# Shaping a nanobody against a YgiT-type zinc finger protein

The surface this nanobody covers on the YgiT-type zinc finger domain-containing protein takes in a loop near the N terminus, neighbouring strands and one face of a helix.

Target sequence: MMPFTQCPVCSGELAEKQVEKLLRGGCHTAMICVPAEVCLHCGERLYSQDIVRRFEQIRTKLQRQEVSEFQPLGQSFRVAESGLTYDHA

Starting nanobody: QVQLQESGGGLVQAGGSLRLSCAASERLSSFLAMGWFRQAPGREREFLAQIIIRDGSTYYAESVKDRTTISRDNAKNTVYLEMNNLNADDTGIYFCAAYGPLRDSGSGLILYWGQGTQVTVSS

This is the structural model for those sequences.
Amino acid sequence: MMPFTQCPVCSGELAEKQVEKLLRGGCHTAMICVPAEVCLHCGERLYSQDIVRRFEQIRTKLQRQEVSEFQPLGQSFRVAESGLTYDHA
Amino acid sequence: QVQLQESGGGLVQAGGSLRLSCAASERLSSFLAMGWFRQAPGREREFLAQIIIRDGSTYYAESVKDRTTISRDNAKNTVYLEMNNLNADDTGIYFCAAYGPLRDSGSGLILYWGQGTQVTVSS
């Protein structure tokens, strides 16, 4: 597919690249690598409708905690404010 | 769901003109840009023209810029393509395209395509 020849935001050159997209649903985050047209000047990413449908499907699975098919990547943490201290003068 | 509907195709005589319309299911201000492409039989889809919705700036492929105009009517949510001095090489399916921001609060754009409308140029 040959979309626009120039970035619609800044008129810069577009190139097809594989990009990492983070998706959140419920308490989960998943990462997927997908093709996108990427502006070499400003970094804007253009996704096809098919790719965006895939994002929506994954996000729905995350919301429902249906992640058995996903490969664990690592852990995320919440930093507790009560665990932070600072000195008084 | 965004939908784009092209109209105005059909049979045109060589030396004639075409005026295509692309009606969007949303206000044009929902998009950053809209454009026109075409595909001749056995060939790759070819860029023709683009309009930036925010400021009305236009861009054209070199091969057609001398006889092609892209314009819009915000009140009708419609973008137009006019092309003059048609010849047989202009025969093909003409597609409207648009893009705007993702709706998932993430960064990036989504590209929408219309169904296409056939233009056939006869001598």

Structures and outcomes here are all computed, and none has been checked by experiment. Residues are numbered sequentially along each chain, not by an antibody scheme. Every substitution is in the binder, and each round is made from and compared with the reference, the best design so far.

## 1. What does Tyr99Gly/Asp104Ser/Ile110Tyr/Leu111Gln do?

It is predicted to destabilize the complex greatly, and no reliable pose emerges. In the starting design, CDR3's Tyr99 rests against target Phe4, Pro8 and Leu46, and Leu111 against target Pro3 and Phe4. Ile110 meets target Gln49 and Val52, while Asp104 forms salt bridges with target Lys21 and Arg59. Stripping hydrophobic cover from Phe4 may be costly, but no substitution is tested alone.

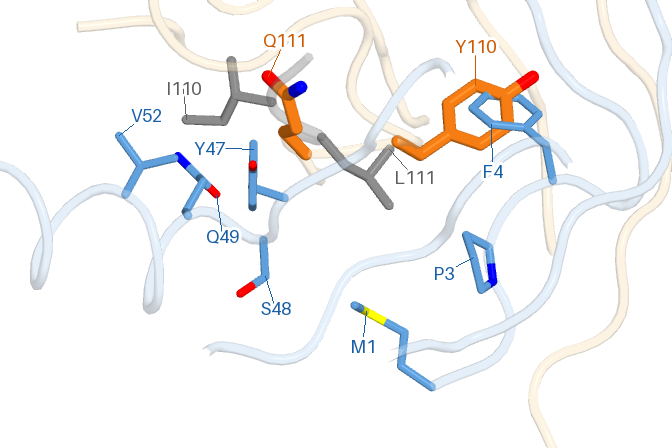
Leu111Gln and Ile110Tyr, laid onto the earlier pose near Pro3, Phe4, Tyr47 and Val52, with old side chains gray, new ones orange and target residues blue. These views use one predicted model apiece and draw its polar contacts as dashes; the text follows the consensus of the predictions, so the two can differ.

## 2. How does Leu32Ala/Ile110Thr fare?

A large stabilization is predicted, and this design becomes the reference. Thr110 keeps isoleucine's contact with target Val52 and adds a hydrogen bond to the backbone of target Tyr47, a double role suited to a side chain with both a methyl and a hydroxyl. In CDR1, Leu32 only grazed target Val9, whereas Ala32 settles against target Pro8.

Elsewhere, binder Arg54 gains a bond to the target's Val9 backbone, and Leu102 reaches target Phe55. Asp104 loses its salt bridge to target Arg59, and Leu111's backbone bonds to target Gln49 instead of Tyr47. The substitutions share the credit.

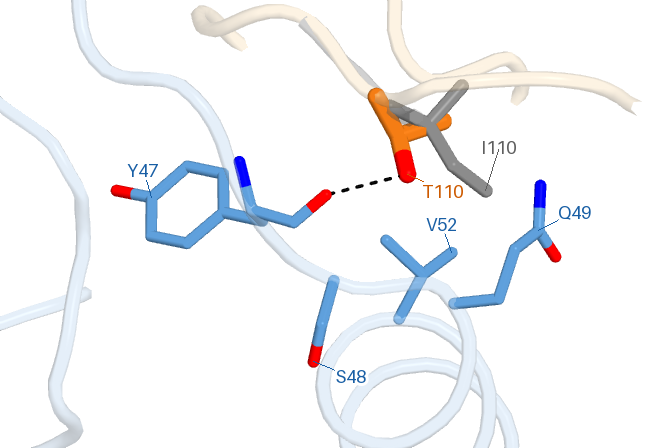
Ile110Thr beside target Tyr47, Gln49 and Val52.

## 3. What follows from Ile52Thr/Tyr59Leu/Leu109Val/Leu111Glu?

The set is predicted to destabilize the complex and is dropped. In CDR2, Thr52 hardly reaches target Pro8, which isoleucine lay against, and Leu59 cannot make tyrosine's hydrogen bond to target Ser11. Val109 preserves leucine's contacts with the target strand, and Glu111 adds contact with target Gln49. The likelier cost is therefore the looser hold on the N-terminal loop.

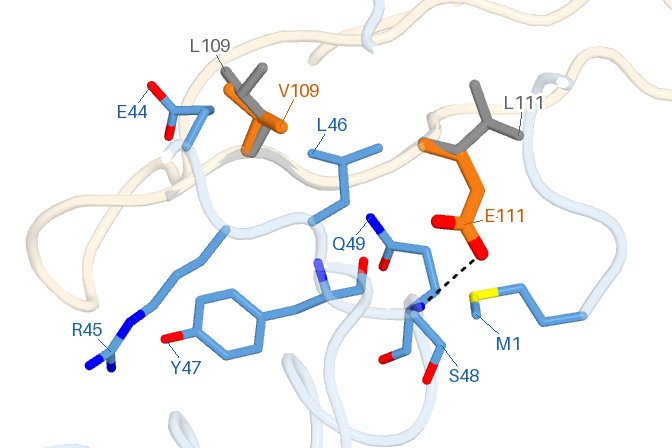
Leu109Val and Leu111Glu near target Glu44, Leu46, Tyr47 and Gln49.

## 4. What is the effect of Ser57Lys/Leu111Glu?

Predicted stability is essentially unchanged, so the reference stays. CDR2 position 57 has no lasting target contact as serine or lysine. Position 111 bonds to target Gln49 through its backbone, which glutamate does as readily as leucine.

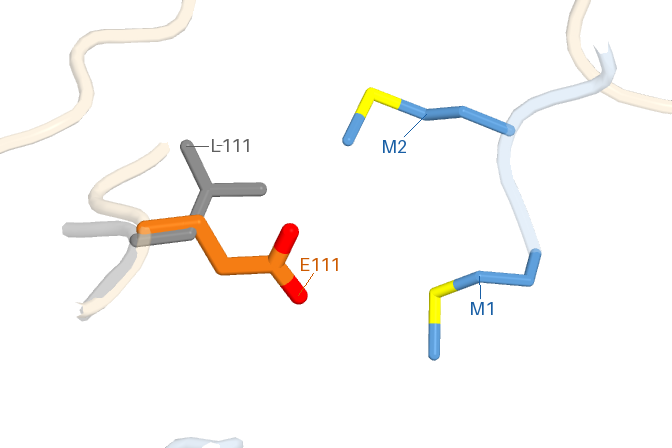
Leu111Glu with target Met1 and Met2.

## 5. Where does Gly106Thr/Thr110Ser lead?

It leads to a predicted destabilization and is not kept. Thr106 in CDR3 gains a hydrogen bond to target Lys21, which glycine only brushed. Ser110, however, loses threonine's bond to the target's Tyr47 backbone and its fit against Val52, and binder Leu102 leaves target Phe55. Threonine's methyl may both fill space and orient the hydroxyl.

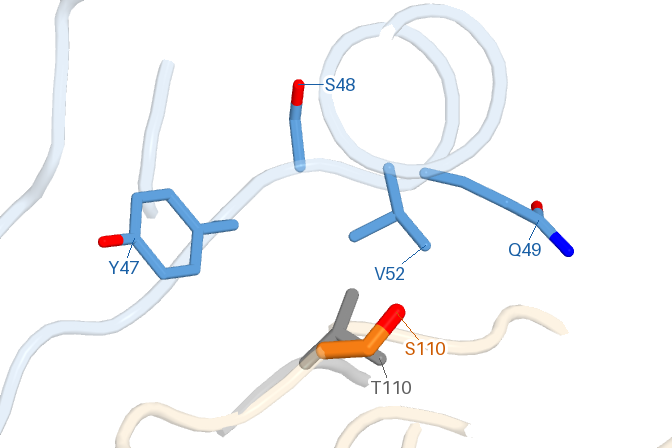
Thr110Ser near target Tyr47 and Val52.

## 6. What about Tyr59Met/Leu102Asp/Asp104Met/Leu109Phe?

The model predicts strong destabilization and cannot place the binder with confidence. In the reference, Leu102 lies against target Tyr47, Val52 and Phe55, a hydrophobic patch where aspartate's charge would probably be unwelcome. Met59 also lacks the hydroxyl that bonds to target Ser11, so the cause is not isolated.

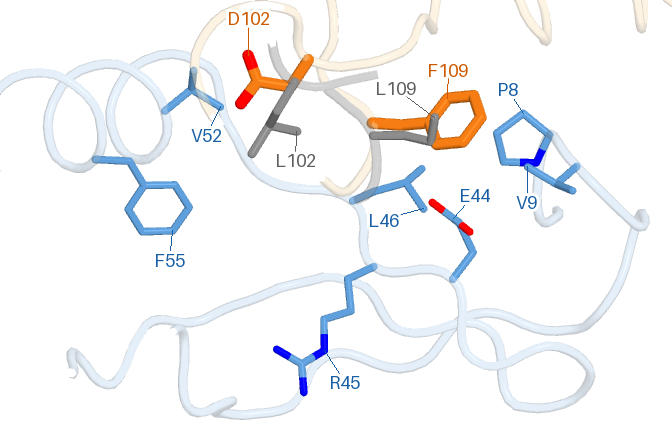
Leu109Phe and Leu102Asp with target Glu44, Leu46, Val52 and Phe55.

## 7. How does the complex respond to Ala33Val/Gly108Pro/Leu111Ile/Tyr112Arg?

It is predicted to be much less stable, with no dependable pose. CDR1's Ala33 sits against target Phe4 and Pro8, where valine may not fit. Gly108 and Tyr112 make little contact, but proline at 108 could distort the backbone just before Leu109 pairs with target Arg45 and Tyr47.

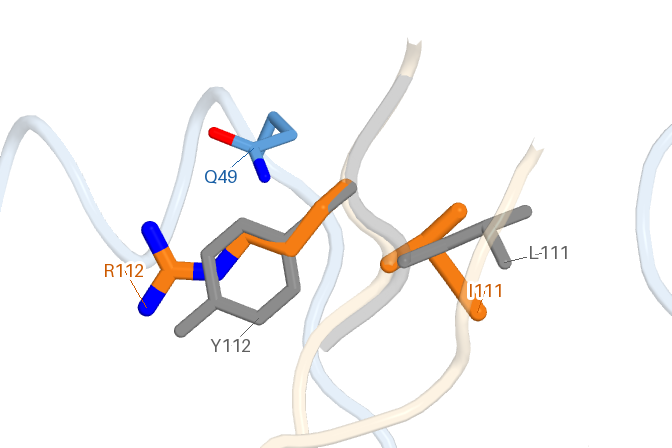
Leu111Ile and Tyr112Arg, laid onto the earlier pose near target Gln49.

## 8. What comes of Ala32Ile/Tyr59Phe/Leu109Tyr/Tyr112Thr?

These substitutions are predicted to destabilize the complex severely, leaving its arrangement uncertain. Ile32 restores bulk where alanine meets target Pro8, Phe59 cannot hydrogen-bond to target Ser11, and Tyr109 puts a ring where leucine fits against target Glu44 and Leu46. Any of these could contribute.

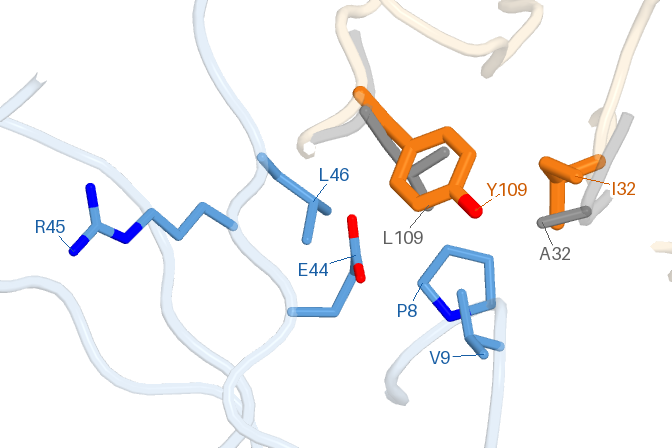
Leu109Tyr and Ala32Ile near target Pro8, Val9 and Leu46.

## 9. What happens with Ser105Arg/Gly106Leu/Ser107Trp/Leu109Ile?

Predicted stability falls sharply, and no convincing pose is found. In the reference, Ser105 and Ser107 bond through their backbones to target Lys21, with Gly106 between them. Large side chains may disrupt this compact stretch of CDR3, and Arg105 would bring positive charge near that lysine.

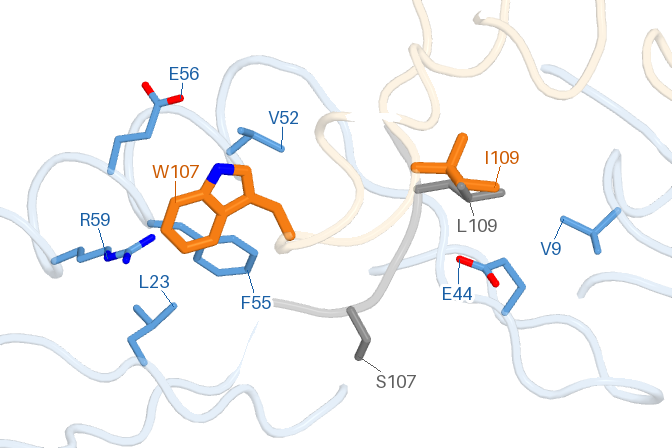
Leu109Ile and Ser107Trp with target Leu23, Glu44, Phe55 and Arg59.

## 10. How does Tyr99Arg/Gly108Asp/Leu109Phe/Tyr112Leu compare?

It is predicted to destabilize the complex heavily, without a trustworthy pose. Arg99 would bring charge to the nonpolar cluster of target Phe4, Pro8 and Leu46 that tyrosine covers. Asp108 could also repel target Glu44, though both explanations are inferred from the reference.

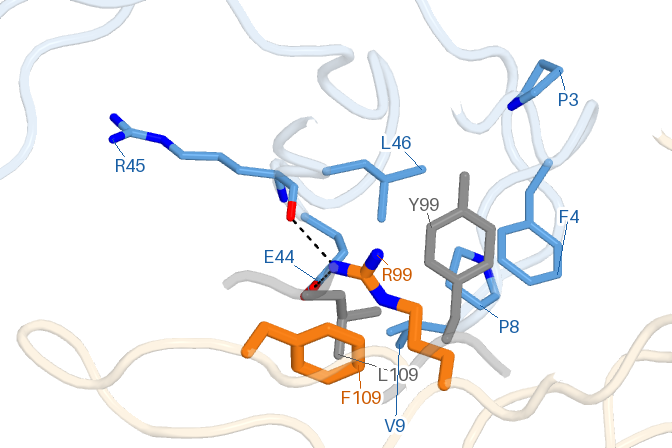
Tyr99Arg and Leu109Phe near target Phe4, Pro8, Glu44 and Leu46.

## 11. What does Tyr59His/Thr110Tyr change?

The pair brings a large predicted destabilization. Tyr110 spreads over target Tyr47, Val52 and Phe55 but gives up threonine's hydrogen bond, and binder Leu102 loses its hold on Tyr47 and Val52. The ring seems to compete with its own neighbour for the patch. Meanwhile, His59 scarcely reaches target Gln6 and Ser11, both of which tyrosine engaged.

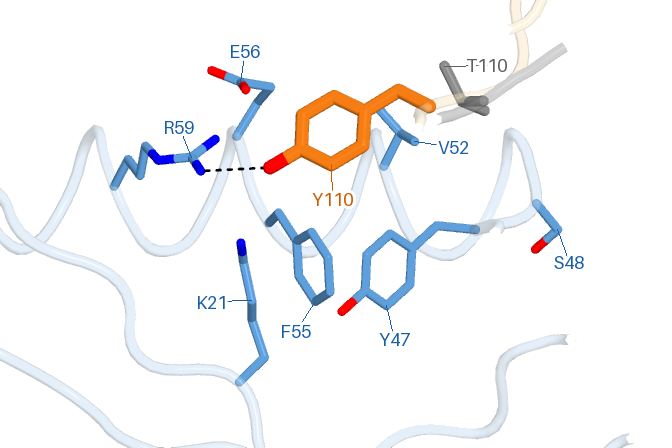
Thr110Tyr near target Tyr47, Val52 and Phe55.

## 12. What results from Arg54Asn/Thr110Leu?

The complex is predicted to be greatly destabilized, and the binder's position is unresolved. Leu110 has no hydroxyl for the target's Tyr47 backbone, and Asn54 in CDR2 may be too short to reach the Val9 backbone as arginine does. Either loss might matter.

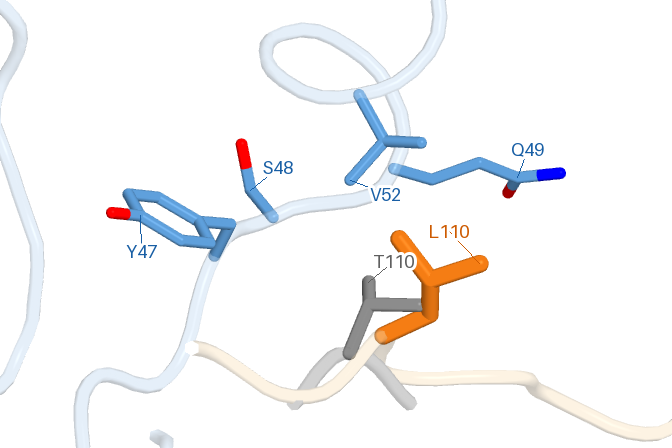
Thr110Leu beside target Tyr47, Gln49 and Val52.

## 13. What does Phe31Ile/Gly100Arg/Asp104Ser/Leu111Glu bring?

It is predicted to stabilize the complex and becomes the reference. Positions 31 in CDR1 and 100 in CDR3 make no sustained target contact before or after, while 104 and 111 keep their backbone bonds to target Arg59 and Gln49. Elsewhere, binder Leu109 gains target Pro8 and Tyr112 gains target Gln49, though framework Phe47 leaves target Phe4. The substituted residues' own contacts do not explain the gain, which may come from a subtle change in loop shape.

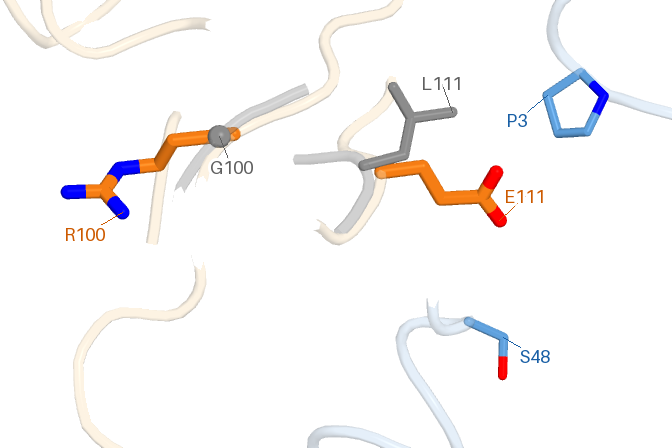
Leu111Glu and Gly100Arg with target Pro3 and Ser48.

## 14. How does Tyr59Asn/Leu109Phe turn out?

Destabilization is predicted, so the reference stands. Asn59 keeps contact with target Gln6 but loses Ser11. Phe109 retains the backbone pairing with target Arg45 and Tyr47, yet trades target Pro8 and Leu46 for Val9. The flat ring may suit this site less well than branched leucine.

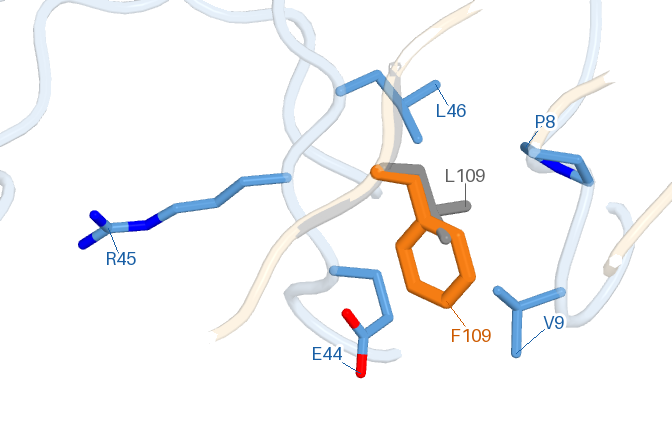
Leu109Phe near target Pro8, Val9, Glu44 and Leu46.

## 15. What is the outcome of Tyr59Lys/Ser104Asp?

This pair is predicted to destabilize the complex and is set aside. Asp104 regains the salt bridge to target Arg59, but neighbouring Ser105 loses target Lys21 and Phe55. Lys59 touches target Gln6 without tyrosine's bond to Ser11. The added charge pair apparently does not make up for these losses.

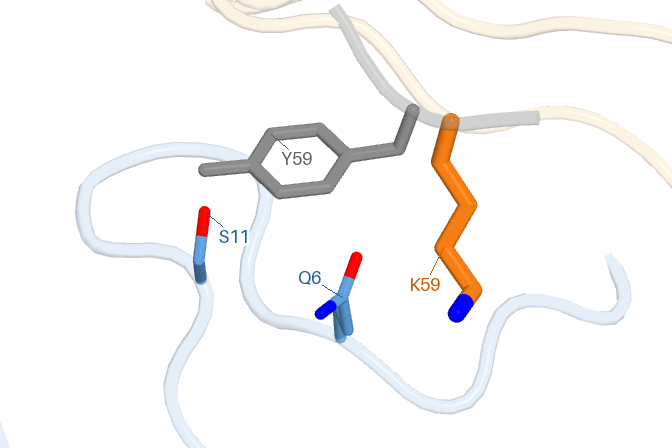
Tyr59Lys beside target Gln6 and Ser11.

## 16. What does Met34Trp/Tyr99Val/Gly108Asp/Leu109Tyr produce?

It produces a large predicted destabilization. CDR1 position 34 still only skims target Phe4, and Val99 keeps tyrosine's partners, presumably covering them less fully. Tyr109 exchanges target Pro8 for Val9. Asp108 forms a salt bridge with target Lys21 but sits close to the like charge of target Glu44. Binder Ser104 and Ser105 lose their bonds to target Arg59 and Lys21, suggesting a displaced loop.

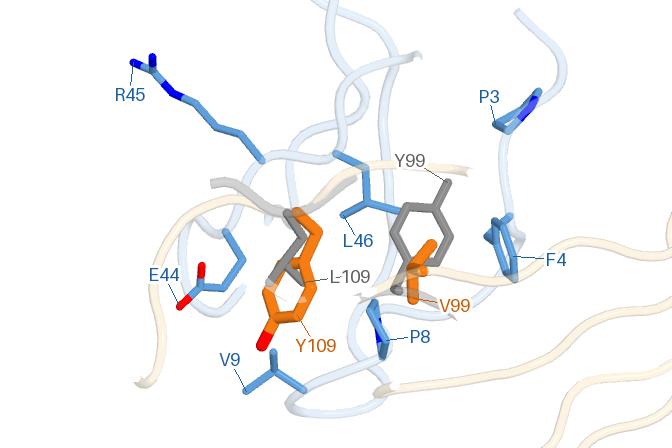
Leu109Tyr and Tyr99Val near target Phe4, Pro8, Val9 and Leu46.

## What does this target want from a binder?

The best design comes from round 13 and carries Phe31Ile/Leu32Ala/Gly100Arg/Asp104Ser/Thr at 110 in place of Ile/Leu111Glu. It is predicted to form a far more stable complex than the starting nanobody, with moderate confidence in the interface.

Final nanobody: QVQLQESGGGLVQAGGSLRLSCAASERLSSIAAMGWFRQAPGREREFLAQIIIRDGSTYYAESVKDRTTISRDNAKNTVYLEMNNLNADDTGIYFCAAYRPLRSSGSGLTEYWGQGTQVTVSS

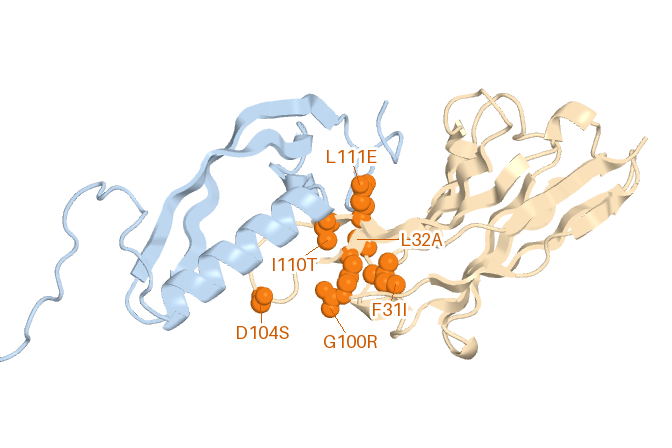
The whole final complex, with the target pale blue, the binder pale orange and side chains that differ from the start as orange spheres.

The predictions favor hydrophobic cover for target Pro3, Phe4, Pro8 and Leu46, supplied by binder Phe37, Ile52, Tyr99 and Leu109, with small alanines at 32 and 33. Along the same target loop, they favor Arg54 reaching the Val9 backbone and Tyr59 bonding to Ser11. Every design that replaces Tyr59 fares worse, although each has other substitutions too.

In CDR3, the predictions favor Leu109 pairing its backbone with target Arg45 and Tyr47, Leu102 covering target Tyr47, Val52 and Phe55, and threonine at 110, small enough to sit beside Leu102 while bonding to the Tyr47 backbone. Positions 104, 105, 107 and 111 bond through their backbones, with serine suiting the first three and glutamate tolerated at 111.

Since substitutions always come in groups, the cautions are inferences: avoid charge at 99 and 102, rings at 109 and 110, bulk from 105 to 108, and salt bridges gained at the expense of the surrounding fit.